# Binder substitutions at a surface of a NIPSNAP domain protein

A site that mixes aromatic and polar side chains poses a chemical problem: a binder has to cover the rings while leaving the nearby polar groups with hydrogen-bond partners or access to water. The target here was a NIPSNAP domain-containing protein from an Actinomycetes bacterium, and the binder was a 70-residue helical minibinder. All structures and binding outcomes were computational estimates, and none was measured.

Target sequence: MARAFEISIWKPHAGKRTECLNRMKEWREVSLKAGVSSYEILAGSAGKDVNNIVIIQGFKGLADNGAVNETFFSNPDVVALWQKWQHDVIADLVSHDLYEEEA

Starting binder: PLPAASQALSFLGLGKAERFERALAELGLEDDEEEQERFVDLMSEHMAEAAERGEPFSMRRVVEDFRRLQ

Predicted starting complex, target first:
Amino acid sequence: MARAFEISIWKPHAGKRTECLNRMKEWREVSLKAGVSSYEILAGSAGKDVNNIVIIQGFKGLADNGAVNETFFSNPDVVALWQKWQHDVIADLVSHDLYEEEA
Amino acid sequence: PLPAASQALSFLGLGKAERFERALAELGLEDDEEEQERFVDLMSEHMAEAAERGEPFSMRRVVEDFRRLQ
Repeated sequence: MARAFEISIWKPHAGKRTECLNRMKEWREVSLKAGVSSYEILAGSAGKDVNNIVIIQGFKGLADNGAVNETFFSNPDVVALWQKWQHDVIADLVSHDLYEEEA
Repeated sequence: PLPAASQALSFLGLGKAERFERALAELGLEDDEEEQERFVDLMSEHMAEAAERGEPFSMRRVVEDFRRLQ
């Protein structure tokens, strides 16, 4: 069964890199409890994304991705975290894509 | 650049942001930041109600309510 991955690249606003990383760690905790299979946070170290942050969310497959997403918006922990920051944007989305594993 | 709310939703996953963007397009709000913020506030209320009642969240219902409140 091919795993699926959502990969997003974020550019923190000036002076917001550390806060952005801290928020992503809170989103990781909530996302894993909500059923995301893995949640990796990569801080750019060199190359085109040196100032950017990459998030890789793993799923058991495309069907699992759909199932997790179906209930995410009604999860109380998600709602609480969403309401906390919904109007306070501290990073720009560079890209967000869905991939299937080739085994 | 995407609206602030759409960017925040991408933290949650691509399918979630796509649902939101389709809702904005259906309502004709792609270029109306003030109306987008009103939609986001209504969406947040629906999310909270769904979570409280243990019911599925429905973007369609948010769209329907938004039209009714216009």

The starting binder served as the first working design, against which substitutions were compared.

## F11M + L14I

Binder Phe11, in helix 1, rested on target Trp27. Leu14, in helix 2, lay against target His96 and Asp97, with backbone hydrogen bonds to Glu6 and His96. F11M + L14I versus the working design was a predicted tie, and neither was kept. Met11 met target Trp10 and made a backbone hydrogen bond to Trp27, while Ile14 moved to Phe72, so new contacts may have offset those lost.

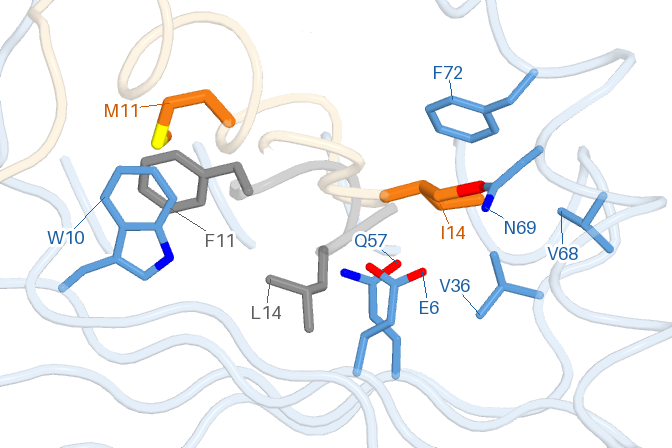
F11M + L14I with the old binder overlaid on the new pose, showing old side chains in gray, new ones in orange and target residues, including Trp10 and Phe72, in blue. Throughout, dashed lines are the polar contacts of just the one model drawn; the text follows the consensus of the predictions, so the two can differ.

## E55H

Binder Glu55, in a loop, only grazed target Ser74. The modelled verdict on E55H was inconsequential, and it was dropped. Histidine stayed just as peripheral, suggesting that the acid contributed little.

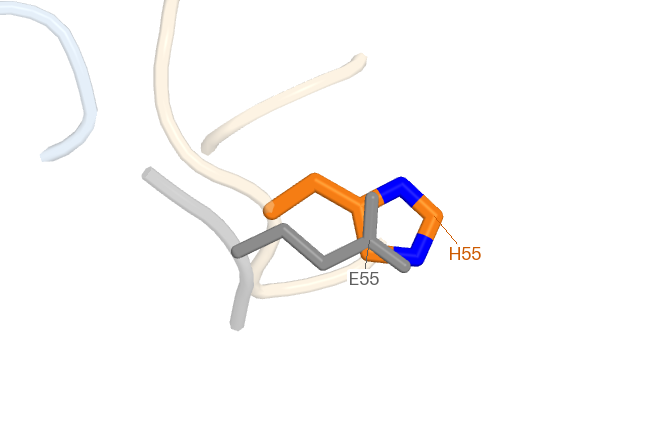
E55H, with no target residue near enough to be drawn.

## M43Y

Binder Met43, in helix 3, had no consistent partner on the target. M43Y was predicted to be a weaker binder and was rejected. The variant could not be placed reliably, so crowding by the large ring remained a guess.

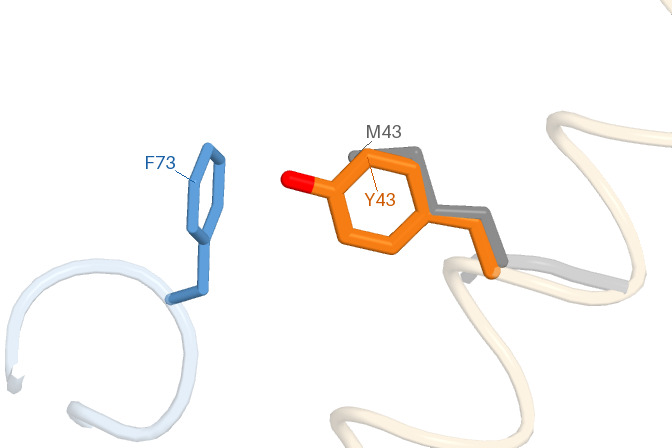
M43Y overlaid on the earlier design's pose, beside target Phe73.

## M47V

Binder Met47, in helix 3, nestled among target Phe73, Val79 and Trp82. Carrying M47V, the binder was impaired in predicted binding, so methionine stayed. No dependable pose emerged, but short, branched valine probably could not span this hydrophobic patch.

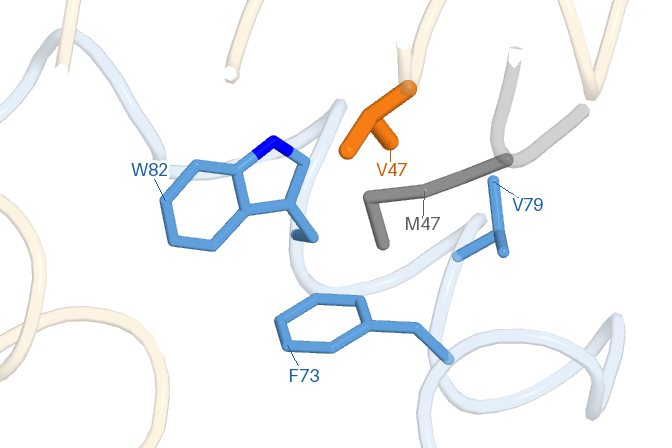
M47V with target Phe73, Val79 and Trp82.

## A5W

Binder Ala5, in helix 1, brushed target Trp82. A5W and the working design came out level in the predictions, and alanine stayed. The indole also merely skimmed Trp82, so its bulk apparently added little useful surface.

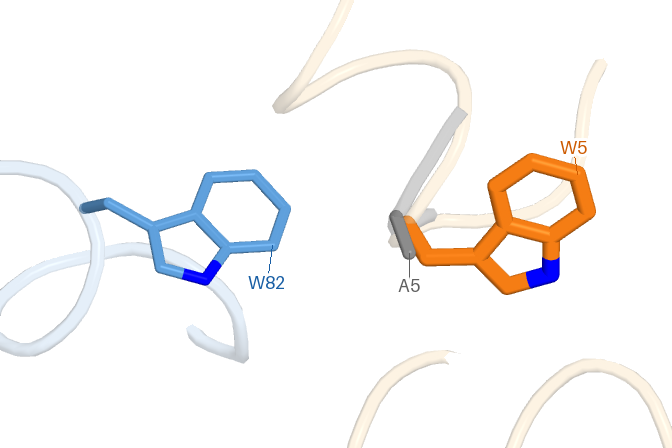
A5W near target Trp82.

## L2Y

Binder Leu2, in the N-terminal loop, made no lasting target contact. L2Y was computed to be neutral and was set aside. Tyrosine found no steady partner either, which likely explained the result.

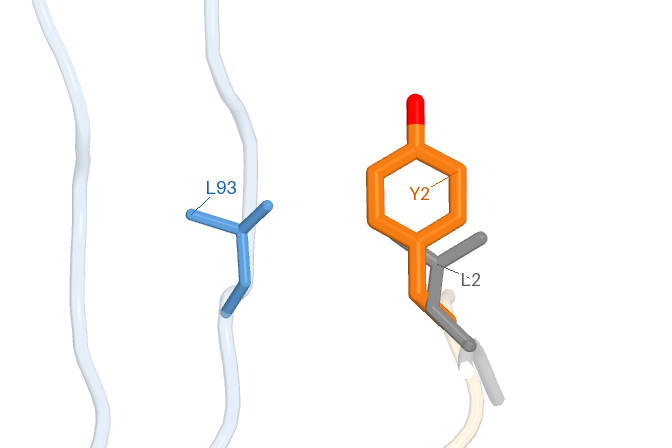
L2Y near target Leu93.

## S44T

Binder Ser44, in helix 3, hydrogen-bonded to target Trp82 and Gln86. S44T was predicted to bind more strongly and became the working design. Threonine preserved those bonds and also pressed against Trp82 and Gln83. Its extra methyl group probably added packing while leaving the hydroxyl available.

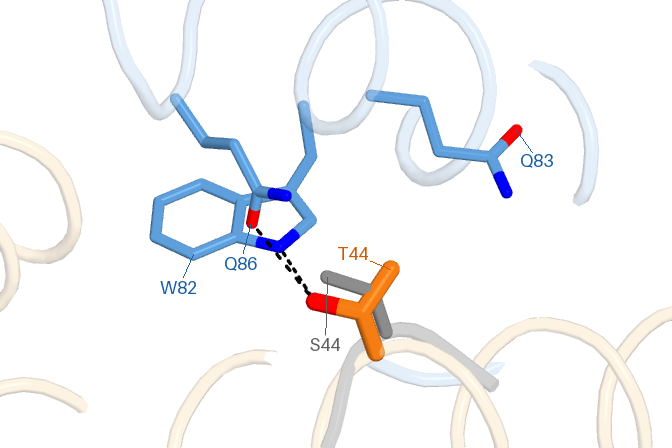
S44T with target Trp82, Gln83 and Gln86.

## F11I

Binder Phe11 now contacted target Trp10, Met24, Trp27 and Ile55. With F11I, expected binding was essentially unchanged, and phenylalanine stayed. Isoleucine retained only Trp27, suggesting that this hydrophobic pocket did not require a ring.

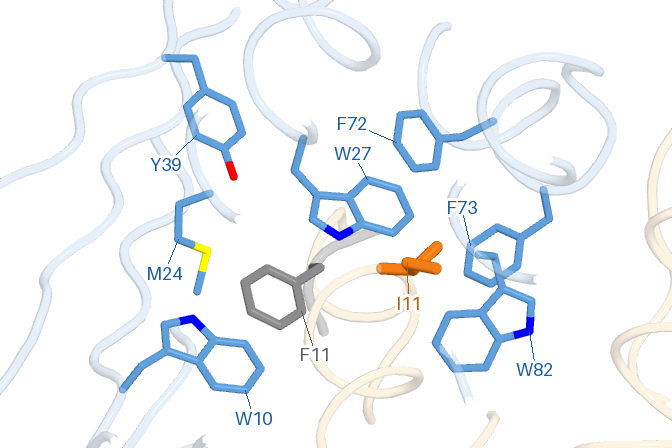
F11I among target residues including Trp10, Met24 and Trp27.

## K16S

Binder Lys16, in helix 2, hydrogen-bonded to target Asn69 and lay across Asn69, Phe72 and Phe73. Against the working design, the predicted advantage went to K16S, which was carried forward. Serine touched only Phe73, but binder Arg19 and Met59 now reached that ring too. Removing the long, charged chain may have let its neighbors settle closer.

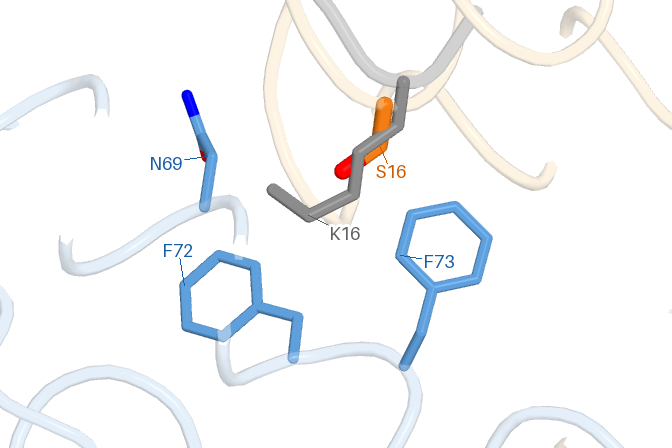
K16S with target Asn69, Phe72 and Phe73.

## V40L

Binder Val40, in helix 3, made only glancing contact with target Trp82 and Gln86. V40L was modelled as beneficial and joined the working design. Leucine packed on Trp82, as did binder Leu12, while binder Ser10 gained a hydrogen bond to target His96 and some other packing was lost. Leucine's longer reach and greater helix propensity plausibly helped.

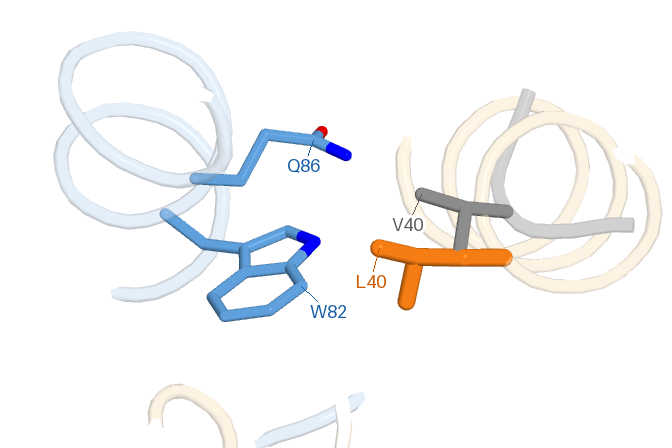
V40L with target Trp82 and Gln86.

## T44V

Binder Thr44 both touched and hydrogen-bonded to target Trp82 and Gln86. T44V was predicted to be a much weaker binder and was discarded. Valine still packed on Trp82 and Gln83 but could not make the hydrogen bonds. Since the two side chains are nearly the same shape, the loss pointed to the hydroxyl.

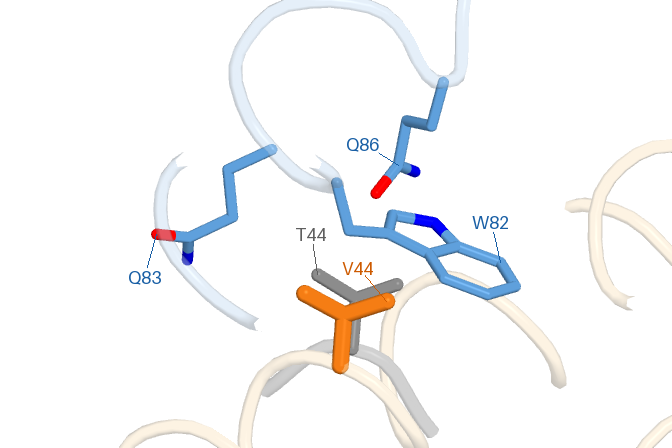
T44V with target Trp82, Gln83 and Gln86.

## A8Q + F11I

In helix 1, binder Ala8 sat on target Trp82, and Phe11 on Trp10, Met24 and Trp27. Carrying A8Q + F11I, the binder improved in predicted binding, and both entered the working design. Gln8 extended to target Val89, Ile11 added Trp82 to the existing partners, and binder Leu40 and Asp41 engaged target Gln86. The earlier tie for F11I hinted at a role for Gln8, but the background had changed and A8Q was never tested alone.

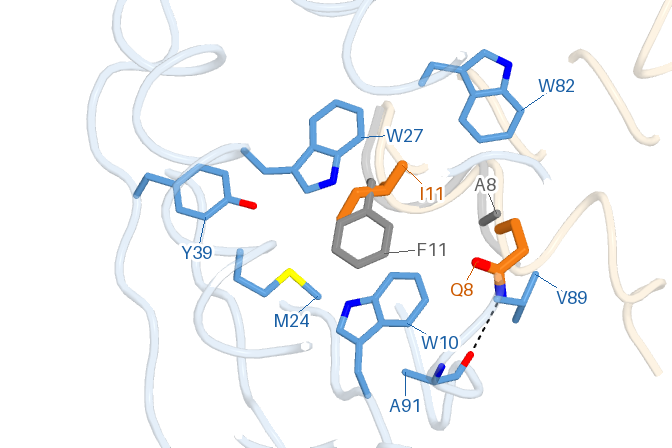
A8Q + F11I with target residues including Trp27, Trp82 and Val89.

## E37D

Binder Glu37, in helix 3, lay at the fringe of target His87. E37D tied with the working design in the calculations and was not adopted. The shorter acid had no steady contact, so the original one was probably dispensable.

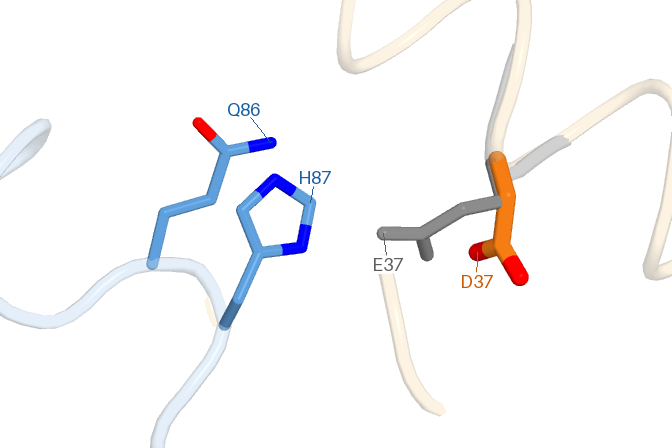
E37D near target Gln86 and His87.

## G13K

Binder Gly13, in the loop between helices 1 and 2, lightly touched target Glu6, Asn69 and His96. G13K was predicted to be strongly detrimental, and glycine stayed. Lysine hydrogen-bonded to target Gln57 and packed on it and on Phe59, Asn69 and Phe72, while helix 3 lost contacts with Gln86 and Ser74. Burying a charge or straining a turn suited to glycine may have outweighed the new contacts.

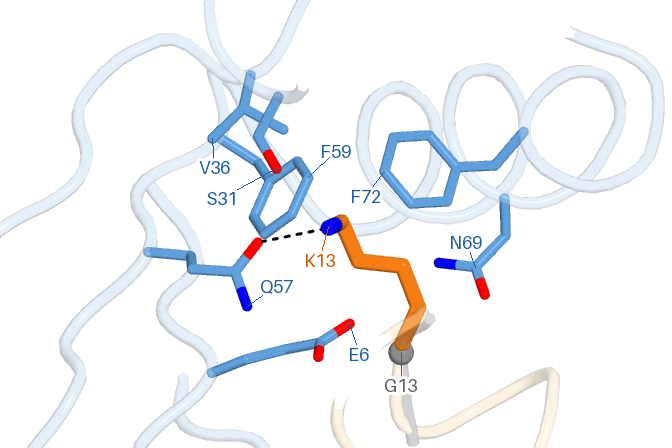
G13K among target residues including Gln57, Phe59, Asn69 and Phe72.

## M43H

Binder Met43 had by now come to rest on target Phe73. M43H was expected to bind equally well and was not kept. Histidine maintained that contact. Its smaller ring may have fitted where tyrosine's had not, although the two were tested in different backgrounds.

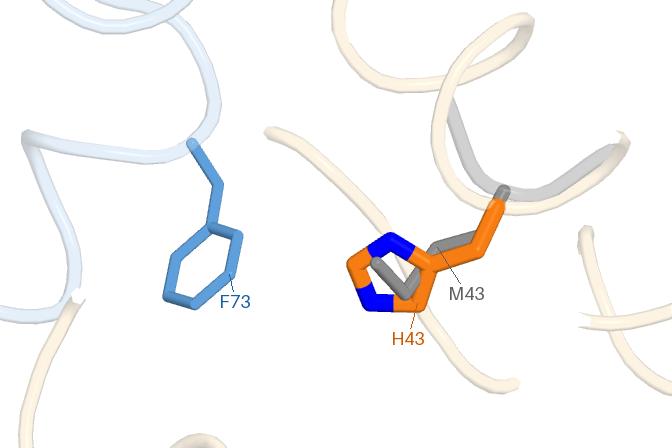
M43H beside target Phe73.

## L14I

Binder Leu14 lay on target His96 and Asp97, with a backbone hydrogen bond to Glu6. L14I alone left modelled binding about the same, so leucine stayed. Isoleucine kept these interactions and added packing on Glu6 and Leu98, perhaps offset by losses elsewhere, including the bond from binder Ser10 to target His96.

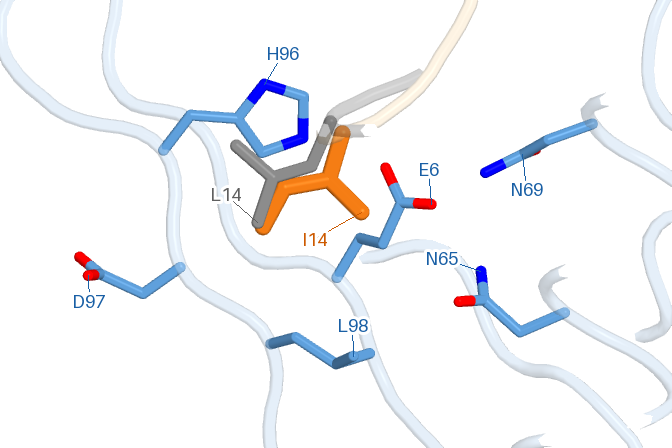
L14I with target residues including Glu6, His96, Asp97 and Leu98.

## F57Y

Binder Phe57, in the loop after helix 3, leaned on target Phe73. In the comparison with F57Y, the working design held a large predicted advantage and was retained. Tyrosine still reached Phe73, but binder Ala50 and Ala51 lost target Ser74, and Leu40 lost Gln86. The added hydroxyl may have been poorly accommodated, shifting helix 3.

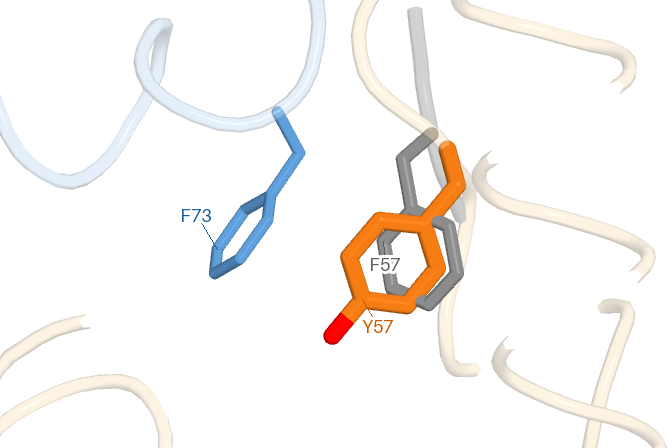
F57Y beside target Phe73.

## Q7D + L40H

Binder Gln7, in helix 1, packed on target Leu93 and hydrogen-bonded to its backbone, while Leu40 covered Trp82 and Gln86. Q7D + L40H was computed to be highly detrimental and was rejected. Asp7 kept the packing but lost the bond, and His40 kept its partners and hydrogen-bonded to Gln86. Binder Ser10, Arg19 and Asp41 lost polar links to target His96, Glu70 and Gln86, respectively. A disrupted polar network was a plausible cause, but neither substitution could be singled out.

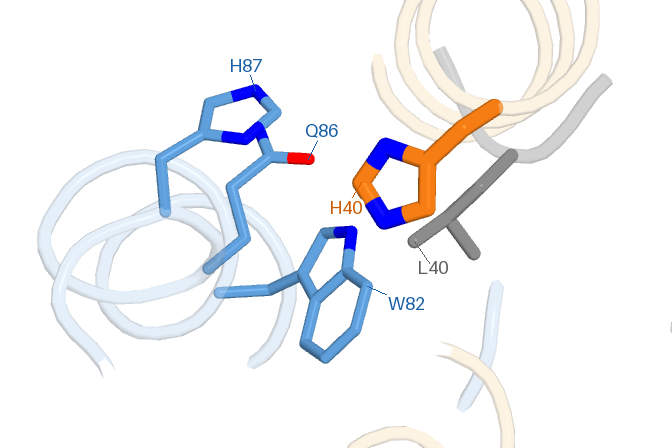
The L40H substitution with target Trp82, Gln86 and His87.

## E37Y + D41E

Binder Glu37 skirted target His87, while Asp41, a helical turn away, hydrogen-bonded to Gln86 and His87. E37Y + D41E was predicted to be an equally effective binder and was not carried forward. Tyr37 had no regular partner, and Glu41 bonded only to His87, suggesting some latitude at this edge.

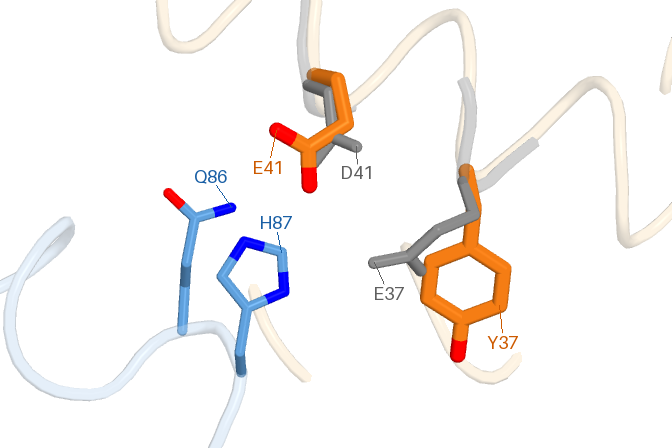
E37Y + D41E near target Gln86 and His87.

## The resulting design

The best design overall carried A8Q + F11I + K16S + V40L + S44T. It had a confidently modelled interface and was predicted to bind far better than the starting binder.

Final binder: PLPAASQQLSILGLGSAERFERALAELGLEDDEEEQERFLDLMTEHMAEAAERGEPFSMRRVVEDFRRLQ

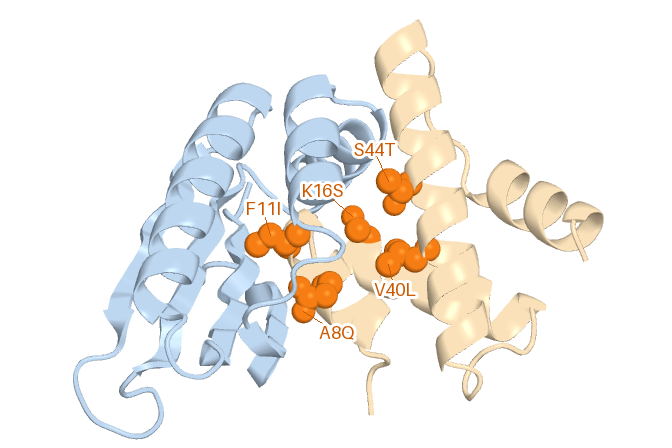
The final complex, with the target in pale blue, the binder in pale orange and side chains that differ from the start as orange spheres.

## What the predictions favor

The modelled interface centered on target Trp82 and Phe73. Around Trp82, the predictions favored leucine at binder position 40, a long hydrophobic methionine at 47 and, at 44, a threonine that could both pack and hydrogen-bond to Trp82 and Gln86. Around Phe73, they favored a small serine at binder position 16 and phenylalanine at 57.

Binder Gln8 and Ile11 were favored as a pair, with the hydrophobic residue at 11 facing target Trp10, Met24 and Trp27. Polar contacts from binder Gln7, Ser10, Arg19 and Asp41 completed the interface, though their individual worth was not established.

The predictions argued against removing the hydroxyl at binder position 44, shortening 47 to valine, replacing Gly13 with lysine, placing tyrosine at 43 or 57, and combining Asp7 with His40. The substitutions tried at peripheral positions 2, 5, 37 and 55 offered no predicted gain.